# Fitting a nanobody to a TerB family protein

A lone isoleucine sits on a loop at this binding site, a greasy spot beside helices rich in acidic side chains. It belongs to our target, a TerB family tellurite resistance protein from Azospirillum, and the binder is a 114-residue nanobody. Every structure and binding outcome here comes from computation, with no experiment behind it.

Target sequence: MANIDDTPNTASNIGPNEDEAQAVAAGCALLATVEDADPGTVRERLRALLSAANLPPDTLDEAARAFDGHTRHIQDDPTAGEADAMGLLRQVKGDVNAAKRTMETCRDAADGNGGLSPAQAAMARKLCESLNLSPTQFGL

Starting nanobody: QVQLVETGGGLVQPGGSLRLSCTASGFTLEFGKTTWYRQAPGKQRELVAVIRGISGRTNYTDSVRGRFTISRDNTKNMVYLQMNSLKPEDTAVYYCNVNGGPSWGQGTQVTVSS

A model of the two together, with the target as the first chain:
Amino acid sequence: MANIDDTPNTASNIGPNEDEAQAVAAGCALLATVEDADPGTVRERLRALLSAANLPPDTLDEAARAFDGHTRHIQDDPTAGEADAMGLLRQVKGDVNAAKRTMETCRDAADGNGGLSPAQAAMARKLCESLNLSPTQFGL
Amino acid sequence: QVQLVETGGGLVQPGGSLRLSCTASGFTLEFGKTTWYRQAPGKQRELVAVIRGISGRTNYTDSVRGRFTISRDNTKNMVYLQMNSLKPEDTAVYYCNVNGGPSWGQGTQVTVSS
């Protein structure tokens, strides 16, 4: 069955890969700023996952900057920061395959060697709800 | 809940200029993607220009590249579209949108006519 990855890339910088990378960065920032989370570790895993997905270097760098910006925003103003990061996830909501990849990448970036913490799991369930995805699909 | 308001449209002659403004409440534009769309009567809405959140990276559809400039003022929570060298085919209602979300303003009419 064809999926969104089988579609030809556009020449435009407005392509879905940039939108998805930005959504992943926002989701990762939410998971990195809950109680007992380590933002540095989530950032390193995020970069590794996006590099393995063969994103262009510019898109990877922009996603890392977005992660850092959302993280600081959430730390400085948790209510506004969480709302703004959740709002960005809306970019992938209309494409179920992009939404699933976003959630998988965020879960994998946040997962330590022992799985997600209870606080991270609770936030991950909120991400699923925002994306119209079943948490069960992701072991939540 | 995001609410969007577009202003700055009007009637101009070919070759003229207009500056559109997009304001938002319920969202901080610095941390999202803001897109200008336009829709002419009887046609589908088309993307015009994008400014991305934290990076400020911009992009344009080919028909406006070099003539239109999207920009953002984070202190006012506003996004602008400077439209220069306007042509009759730029005639449309212009809308801004945040993060591909469901919220739309009423739009602002741009009419380019002799």
């Amino acid at each position: 069955m064809a999926n969104i990855d089988d579609t030809p890339n556009t020449a435009s910088n407005i392509g879905p890969n940039e939108d998805e990378a930005q959504a992943v960065a926002a989701g990762c920032a939410l998971l990195a700023t809950v109680e007992d989370a380590d933002p540095g570790t989530v950032r390193e895993r995020l970069r590794a996952l996006l590099s393995a997905a063969n994103l262009p270097p510019d898109t990877l760098d922009e996603a890392a900057r977005a992660f850092d910006g959302h993280t600081r925003h959430i730390q400085d103003d948790p209510t506004a920061g969480e709302a703004d990061a959740m709002g960005l996830l809306r970019q992938v909501k209309g494409d179920v395959n992009a939404a699933k990849r976003t959630m998988e990448t965020c879960r994998d970036a946040a997962d330590g060697n022992g799985g997600l913490s209870p606080a991270q799991a609770a936030m991950a369930r909120k991400l699923c709800e925002s994306l119209n995805l079943s948490p069960t699909q992701f072991g939540l | 809940q995001v609410q969007l308001v577009e202003t700055g449209g009007g009637l101009v002659q070919p070759g003229g200029s207009l500056r559109l403004s997009c304001t938002a409440s319920g969202f901080t534009l610095e941390f999202g993607k803001t897109t200008w769309y336009r829709q002419a009567p009887g046609k589908q809405r088309e993307l015009v220009a994008v400014i991305r959140g934290i990076s400020g990276r911009t992009n344009y559809t080919d028909s406006v590249r070099g003539r239109f400039t999207i920009s953002r003022d984070n202190t006012k929570n506003m996004v602008y579209l400077q439209m220069n060298s306007l042509k009759p085919e730029d005639t449309a209602v212009y809308y801004c949108n945040v993060n591909g979300g469901p919220s739309w303003g009423q739009g602002t009419q741009v009419t380019v006519s002799s």

Numbering is sequential along each chain and follows no antibody scheme. Of the nanobody's three binding loops, CDR1 meets the target's His70, His73, Asp84, Asp19 and Gln91. CDR2 touches Asn13, Ile14, Glu18, Asp19, Glu62, Ala66 and Gly69, while CDR3 reaches Gly87 and Leu88. Each trial mutates the parent sequence, meaning the best nanobody so far.

## What comes of threonine 28 to tyrosine with phenylalanine 31 to arginine?

The pair makes a far poorer predicted binder, with no reliable pose. In the parent's CDR1, Thr28 hydrogen bonds to the target's Asp84 through both backbone and side chain, and Phe31 lies against the target's His70 and His73. Added bulk at 28 or the lost ring at 31 could be responsible.

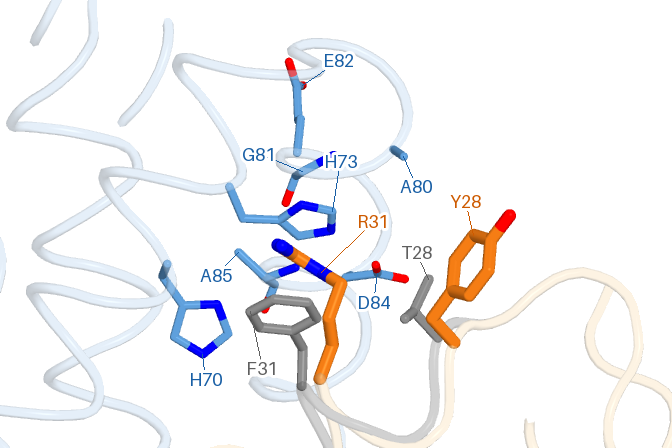
Tyr28 and Arg31 laid onto the parent's pose near the target's His70, His73 and Asp84, with old side chains gray, new ones orange and target residues blue. The close-ups each come from a single predicted structure, whose polar contacts are dashed; the description keeps to bonds found in a majority of the models.

## How does glycine 100 to asparagine fare?

By the model, this variant is far more likely to bind, and it becomes the parent sequence. Gly100 in CDR3 has no lasting contact with the target. As the pose shifts, Asn100 hydrogen bonds to the target's Asp19 and rests against Gln91. A short amide seems well suited to bridging these polar residues.

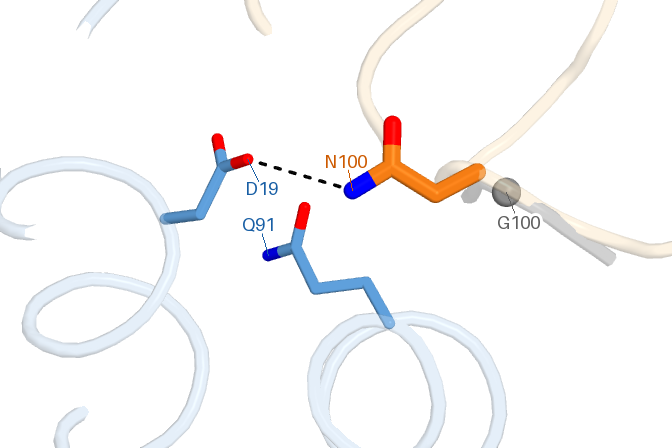
Glycine 100 to asparagine, beside the target's Asp19 and Gln91.

## What does threonine 28 to asparagine do?

The mutation is predicted to be tolerated, with no real gain, so Thr28 stays. Asn28 keeps the backbone hydrogen bond to the target's Asp84 but loses the side-chain one. In the shifted pose, the binder's Lys33 packs against Asp19 and its Arg57 against Glu62, which may compensate.

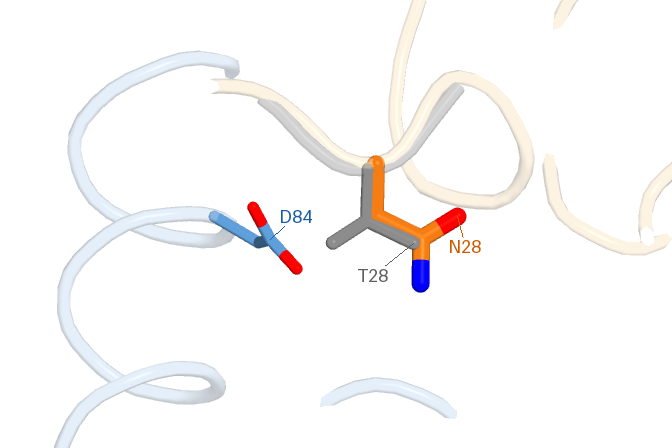
Threonine 28 to asparagine, with the target's Asp84.

## What about arginine 57 to lysine with asparagine 100 to glycine?

This is a poorer predicted binder, and the parent stands. In CDR2, position 57 trades a hydrogen bond to the target's Asn13 for a salt bridge to Glu18 and packing on Glu62. The pose moves, and Gly100 gives up the Asp19 and Gln91 contacts. That reversal is the likely cost, given the earlier gain from Asn100, though the lysine is not tested alone.

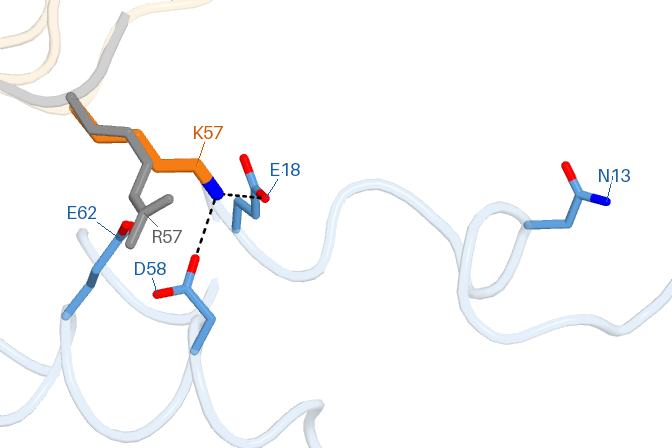
Arginine 57 to lysine, among the target's Asn13, Glu18, Asp58 and Glu62.

## Where do arginine 52 to phenylalanine and isoleucine 54 to methionine lead?

Together they are predicted to be severely damaging, and no convincing complex forms. The parent's Arg52 makes salt bridges to the target's Glu18 and Asp19, while Ile54 sits against Arg65, Ala66 and Gly69. Phenylalanine cannot pair with those acids, but the longer, more flexible methionine may also contribute.

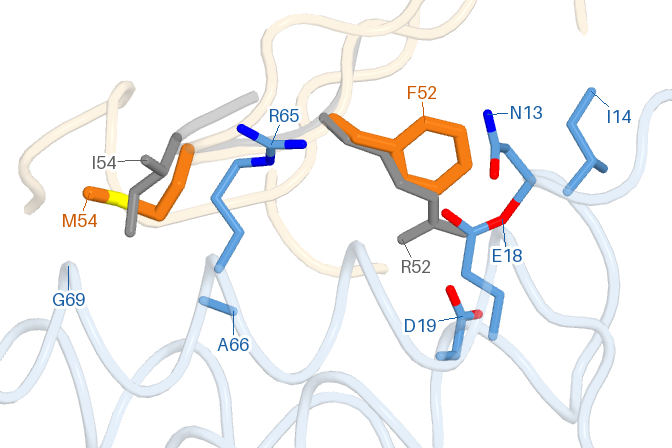
Phe52 and Met54 laid onto the parent's pose, near the target's Glu18, Asp19, Ala66 and Gly69.

## How do glycine 53 to proline and arginine 57 to serine fare?

The model finds binding much less likely and cannot place the nanobody with confidence. The parent's Gly53 has no stable target contact, but proline would restrict the CDR2 backbone. Serine is probably too short to keep Arg57's hydrogen bond to the target's Asn13. This trial cannot separate the two effects.

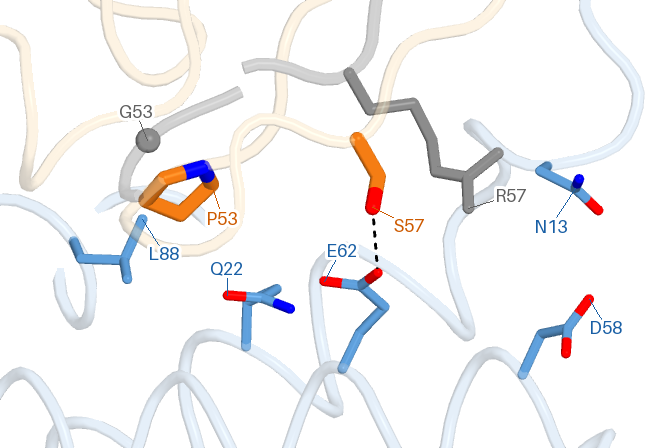
Glycine 53 to proline and arginine 57 to serine, with the target's Asn13, Gln22 and Glu62.

## What happens with phenylalanine 27 to tryptophan?

The result is a much poorer predicted binder. Both rings pack from CDR1 against the target's Asp84 and Gly87, so the contacts alone do not explain the drop. The pose does shift, perhaps to accommodate the larger ring.

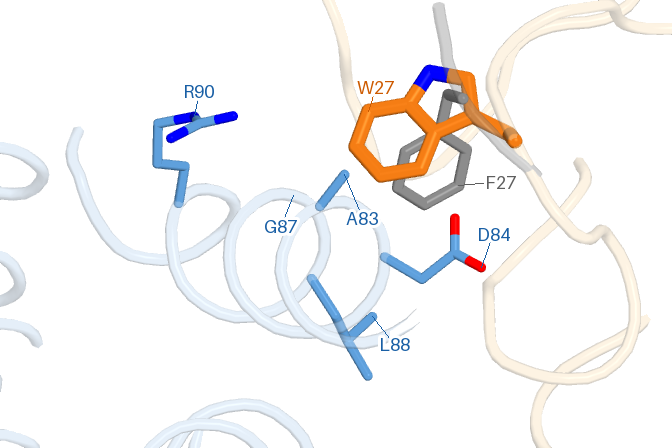
Phenylalanine 27 to tryptophan, by the target's Asp84 and Gly87.

## And phenylalanine 31 to tyrosine?

Predicted binding is about the same, and the parent keeps Phe31. Tyrosine presents the same six-membered ring to the target's His70 and His73. The pose adjusts, bringing the binder's Val50 onto Ile14 and its Arg57 onto Glu62, without a net benefit.

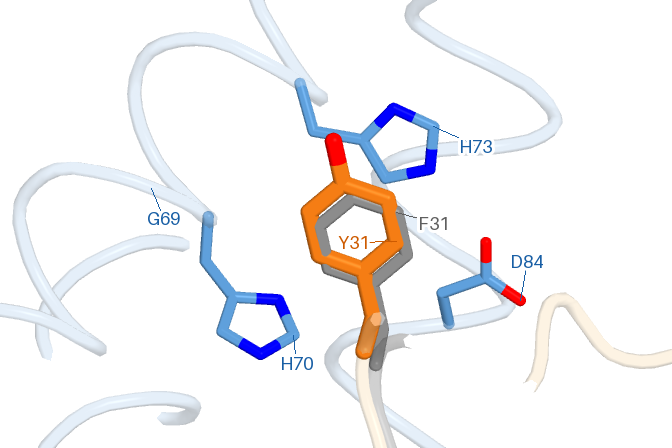
Phenylalanine 31 to tyrosine, with the target's His70, His73 and Asp84.

## What if phenylalanine 31 to tyrosine comes with glycine 53 to proline?

This combination is far less likely to bind, by the model, and yields no dependable pose. Since Tyr31 alone is tolerated, suspicion falls on Pro53. Glycine can adopt backbone angles that proline cannot, and CDR2 may need them to position its neighbors Arg52 and Ile54.

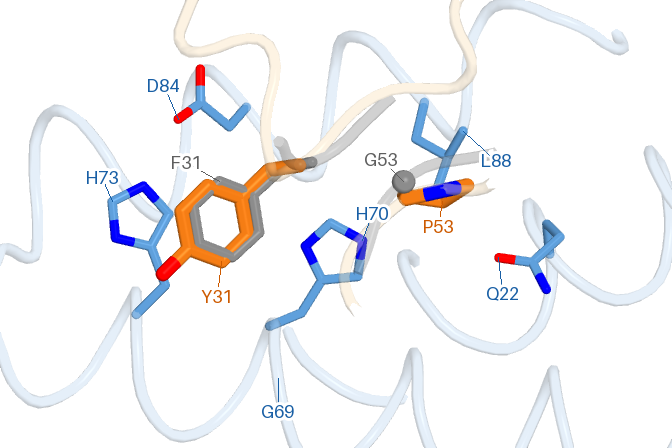
Tyr31 and Pro53, with the target's Gln22, His70, His73 and Leu88.

## What if phenylalanine 31 to tyrosine comes with proline 102 to aspartate?

The pair is predicted to be advantageous, and both mutations enter the parent sequence. In a shifted pose, Tyr31 keeps the packing on the target's His70 and His73, adds Asp84, and hydrogen bonds to His70 through its own backbone. The binder's Val50 and Arg57 again pick up Ile14 and Glu62.

Tyr31 alone is neutral, so Asp102 appears to make the difference, at least in its company. Yet neither proline nor aspartate at this CDR3 position holds a target contact. The effect may be indirect, through the loop's shape.

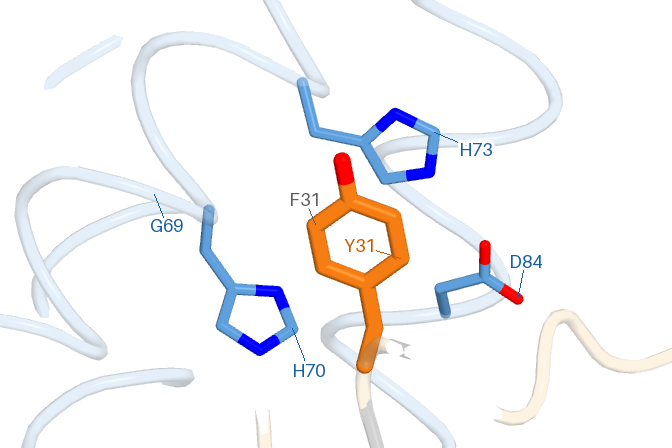
Phenylalanine 31 to tyrosine, facing the target's Gly69, His70, His73 and Asp84.

## What do glycine 32 to isoleucine and serine 55 to glycine bring?

The variant is about as likely to bind, by the model, and neither mutation is kept. In CDR1, Gly32 only grazes the target's Leu88, whereas Ile32 packs on Asp84, a contact the binder's Phe27 loses. In CDR2, Gly55 gives up serine's hydrogen bond to Glu62 and just brushes Arg65, while Ile54 gains Arg65, Ala66 and His70. Gains and losses seem to cancel.

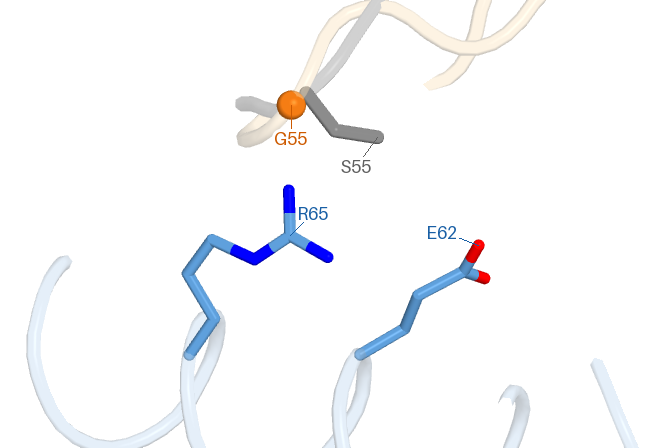
Serine 55 to glycine, near the target's Glu62 and Arg65.

## How do tyrosine 31 to tryptophan and arginine 57 to tryptophan fare?

Predicted binding falls sharply, leaving no trustworthy pose. The parent's Arg57 now forms a salt bridge with the target's Asp58 and packs on Glu62, and tryptophan removes that charge pairing. Trp31 may also be too large for tyrosine's place against the histidines. Either could account for the loss.

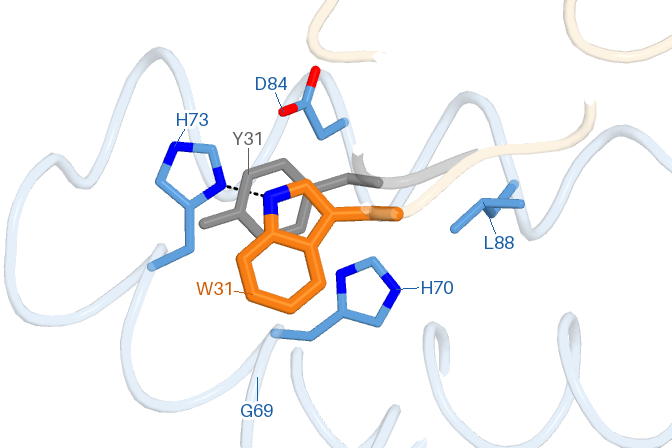
Tyrosine 31 to tryptophan, with the target's His70, His73 and Asp84.

## What does serine 55 to glutamate do?

It gives a poorer predicted binder. Glu55 gains a salt bridge to the target's Arg65, but puts a negative charge beside Glu62, serine's former hydrogen-bond partner. Elsewhere, the binder's Leu47 picks up Ala11 and its Tyr31 loses the backbone bond to His70. Repulsion and extra length plausibly outweigh the new salt bridge.

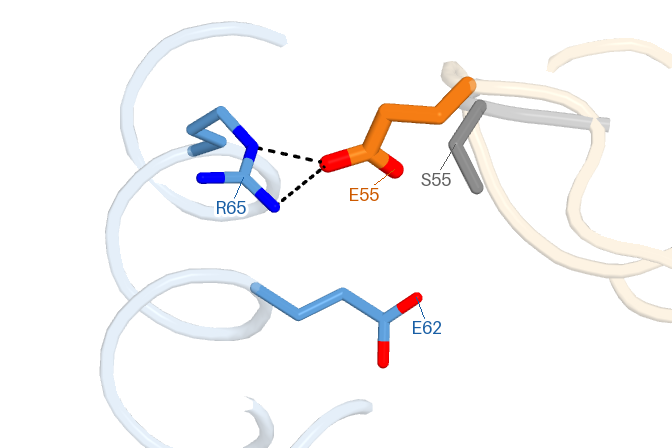
Serine 55 to glutamate, with the target's Glu62 and Arg65.

## What comes of tyrosine 31 to asparagine with arginine 52 to glutamine?

The model rates this pair as highly damaging and finds no settled pose. Asn31 has no ring to lay against the target's histidines, and neutral Gln52 cannot keep the salt bridge to Asp19. Both losses are plausible causes, and neither is isolated.

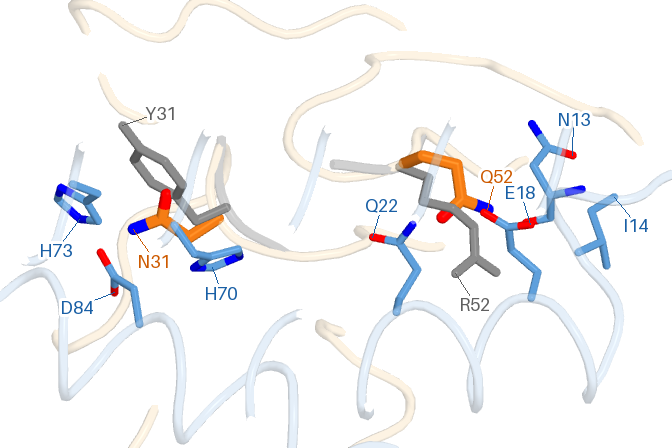
Asn31 and Gln52 laid onto the parent's pose, near the target's Glu18, His70 and His73.

## How does asparagine 59 to histidine fare?

Histidine is predicted to be tolerated but no better, so Asn59 remains. Both side chains rest against the target's Ile14 from CDR2, suggesting that this loop contact accepts some variation in shape.

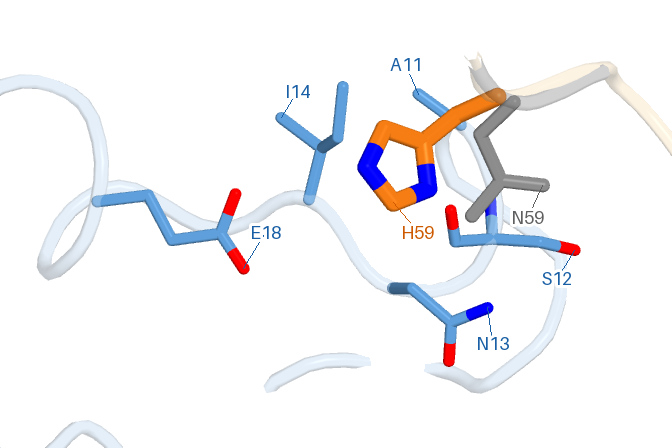
Asparagine 59 to histidine, by the target's Asn13 and Ile14.

## What about tyrosine 31 to histidine?

This single mutation makes binding far less likely in the model, and the pose becomes uncertain. Phenylalanine and tyrosine both pack on the target's His70 and His73, so histidine's smaller, more polar ring probably covers that surface poorly. Being aromatic is apparently not enough.

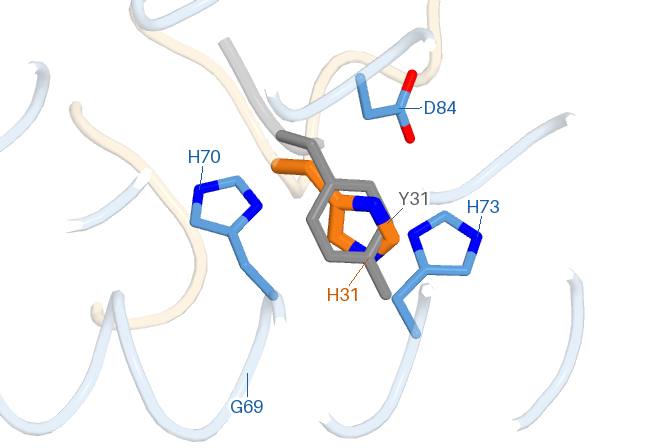
Tyrosine 31 to histidine, with the target's His70, His73 and Asp84.

## Where do threonine 28 to arginine and arginine 52 to lysine lead?

They produce a far poorer predicted binder with no credible pose. Arg28 could in principle pair with the target's Asp84, but is much longer than threonine. Lys52 keeps the charge facing Glu18 and Asp19 but lacks arginine's flat, branched tip. Shape may matter at either position.

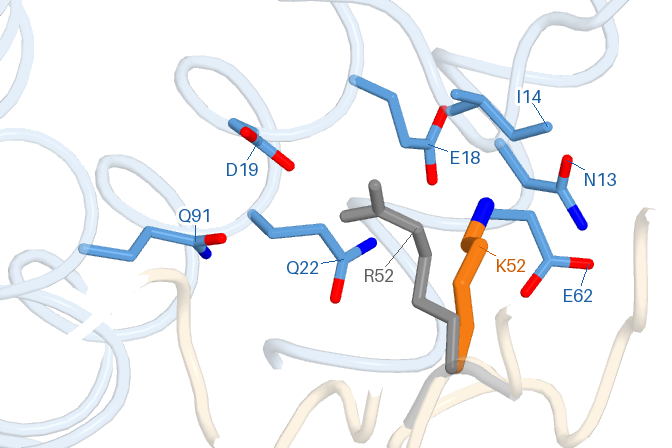
Arginine 52 to lysine, laid onto the parent's pose near the target's Glu18 and Asp19.

## What happens with serine 55 to leucine?

Leucine is predicted to be very damaging, and the model cannot settle on a complex. It replaces the hydroxyl bonded to the target's Glu62 with greasy bulk. Glycine also loses that bond yet is tolerated alongside Ile32, while glutamate is unfavorable, so size may matter more than the bond.

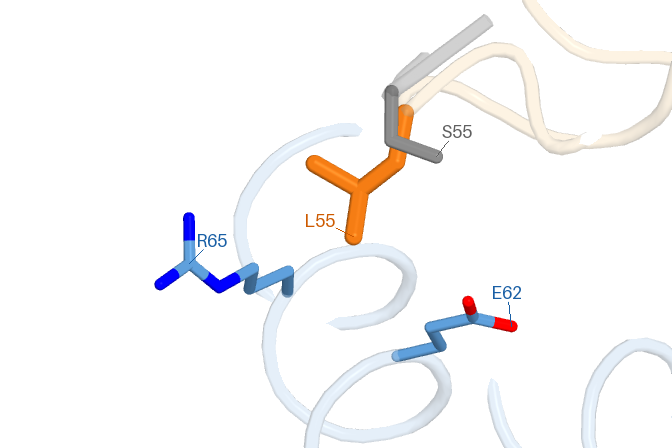
Serine 55 to leucine, near the target's Glu62 and Arg65.

## The resulting nanobody

The best design carries phenylalanine 31 to tyrosine, glycine 100 to asparagine and proline 102 to aspartate. It is a far better predicted binder than the start, with a confidently modelled interface.

Final sequence: QVQLVETGGGLVQPGGSLRLSCTASGFTLEYGKTTWYRQAPGKQRELVAVIRGISGRTNYTDSVRGRFTISRDNTKNMVYLQMNSLKPEDTAVYYCNVNNGDSWGQGTQVTVSS

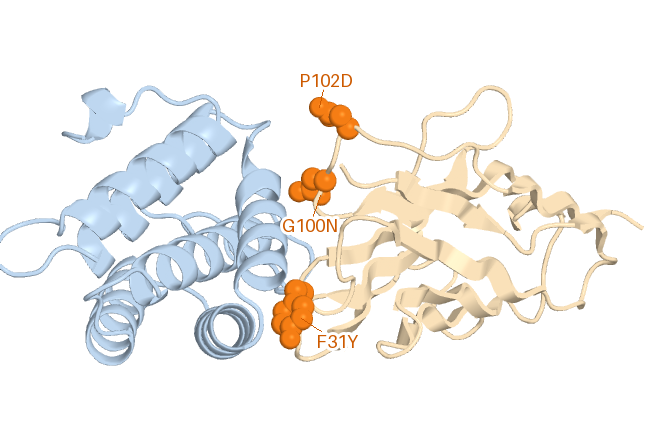
The whole final complex, with the target pale blue, the binder pale orange and side chains that differ from the start as orange spheres.

## What this target wants

The predictions favor hydrogen-bond donors and positive charge around the target's acids. The clearest gain comes from the binder's Asn100, which bonds to Asp19 and the backbone of Gln91, while Asn99 holds Gly87 and Leu88. The binder's Lys33 and Arg52 pair with Asp19, and its Arg57 with Asp58. Every variant replacing either arginine is a poorer predicted binder, though each carries a second mutation.

In CDR1, the model favors phenylalanine or tyrosine at 31 against the target's His70 and His73, with Phe27 and a compact polar residue at 28 against Asp84. In CDR2, it prefers a small residue at 55 beside Glu62 and glycine at 53, with Val50 and asparagine or histidine at 59 covering the target's Ile14. Asp102 is favored alongside Tyr31, despite making no steady contact.

The predictions argue against tryptophan at 27, histidine at 31, proline at 53, and glutamate or leucine at 55.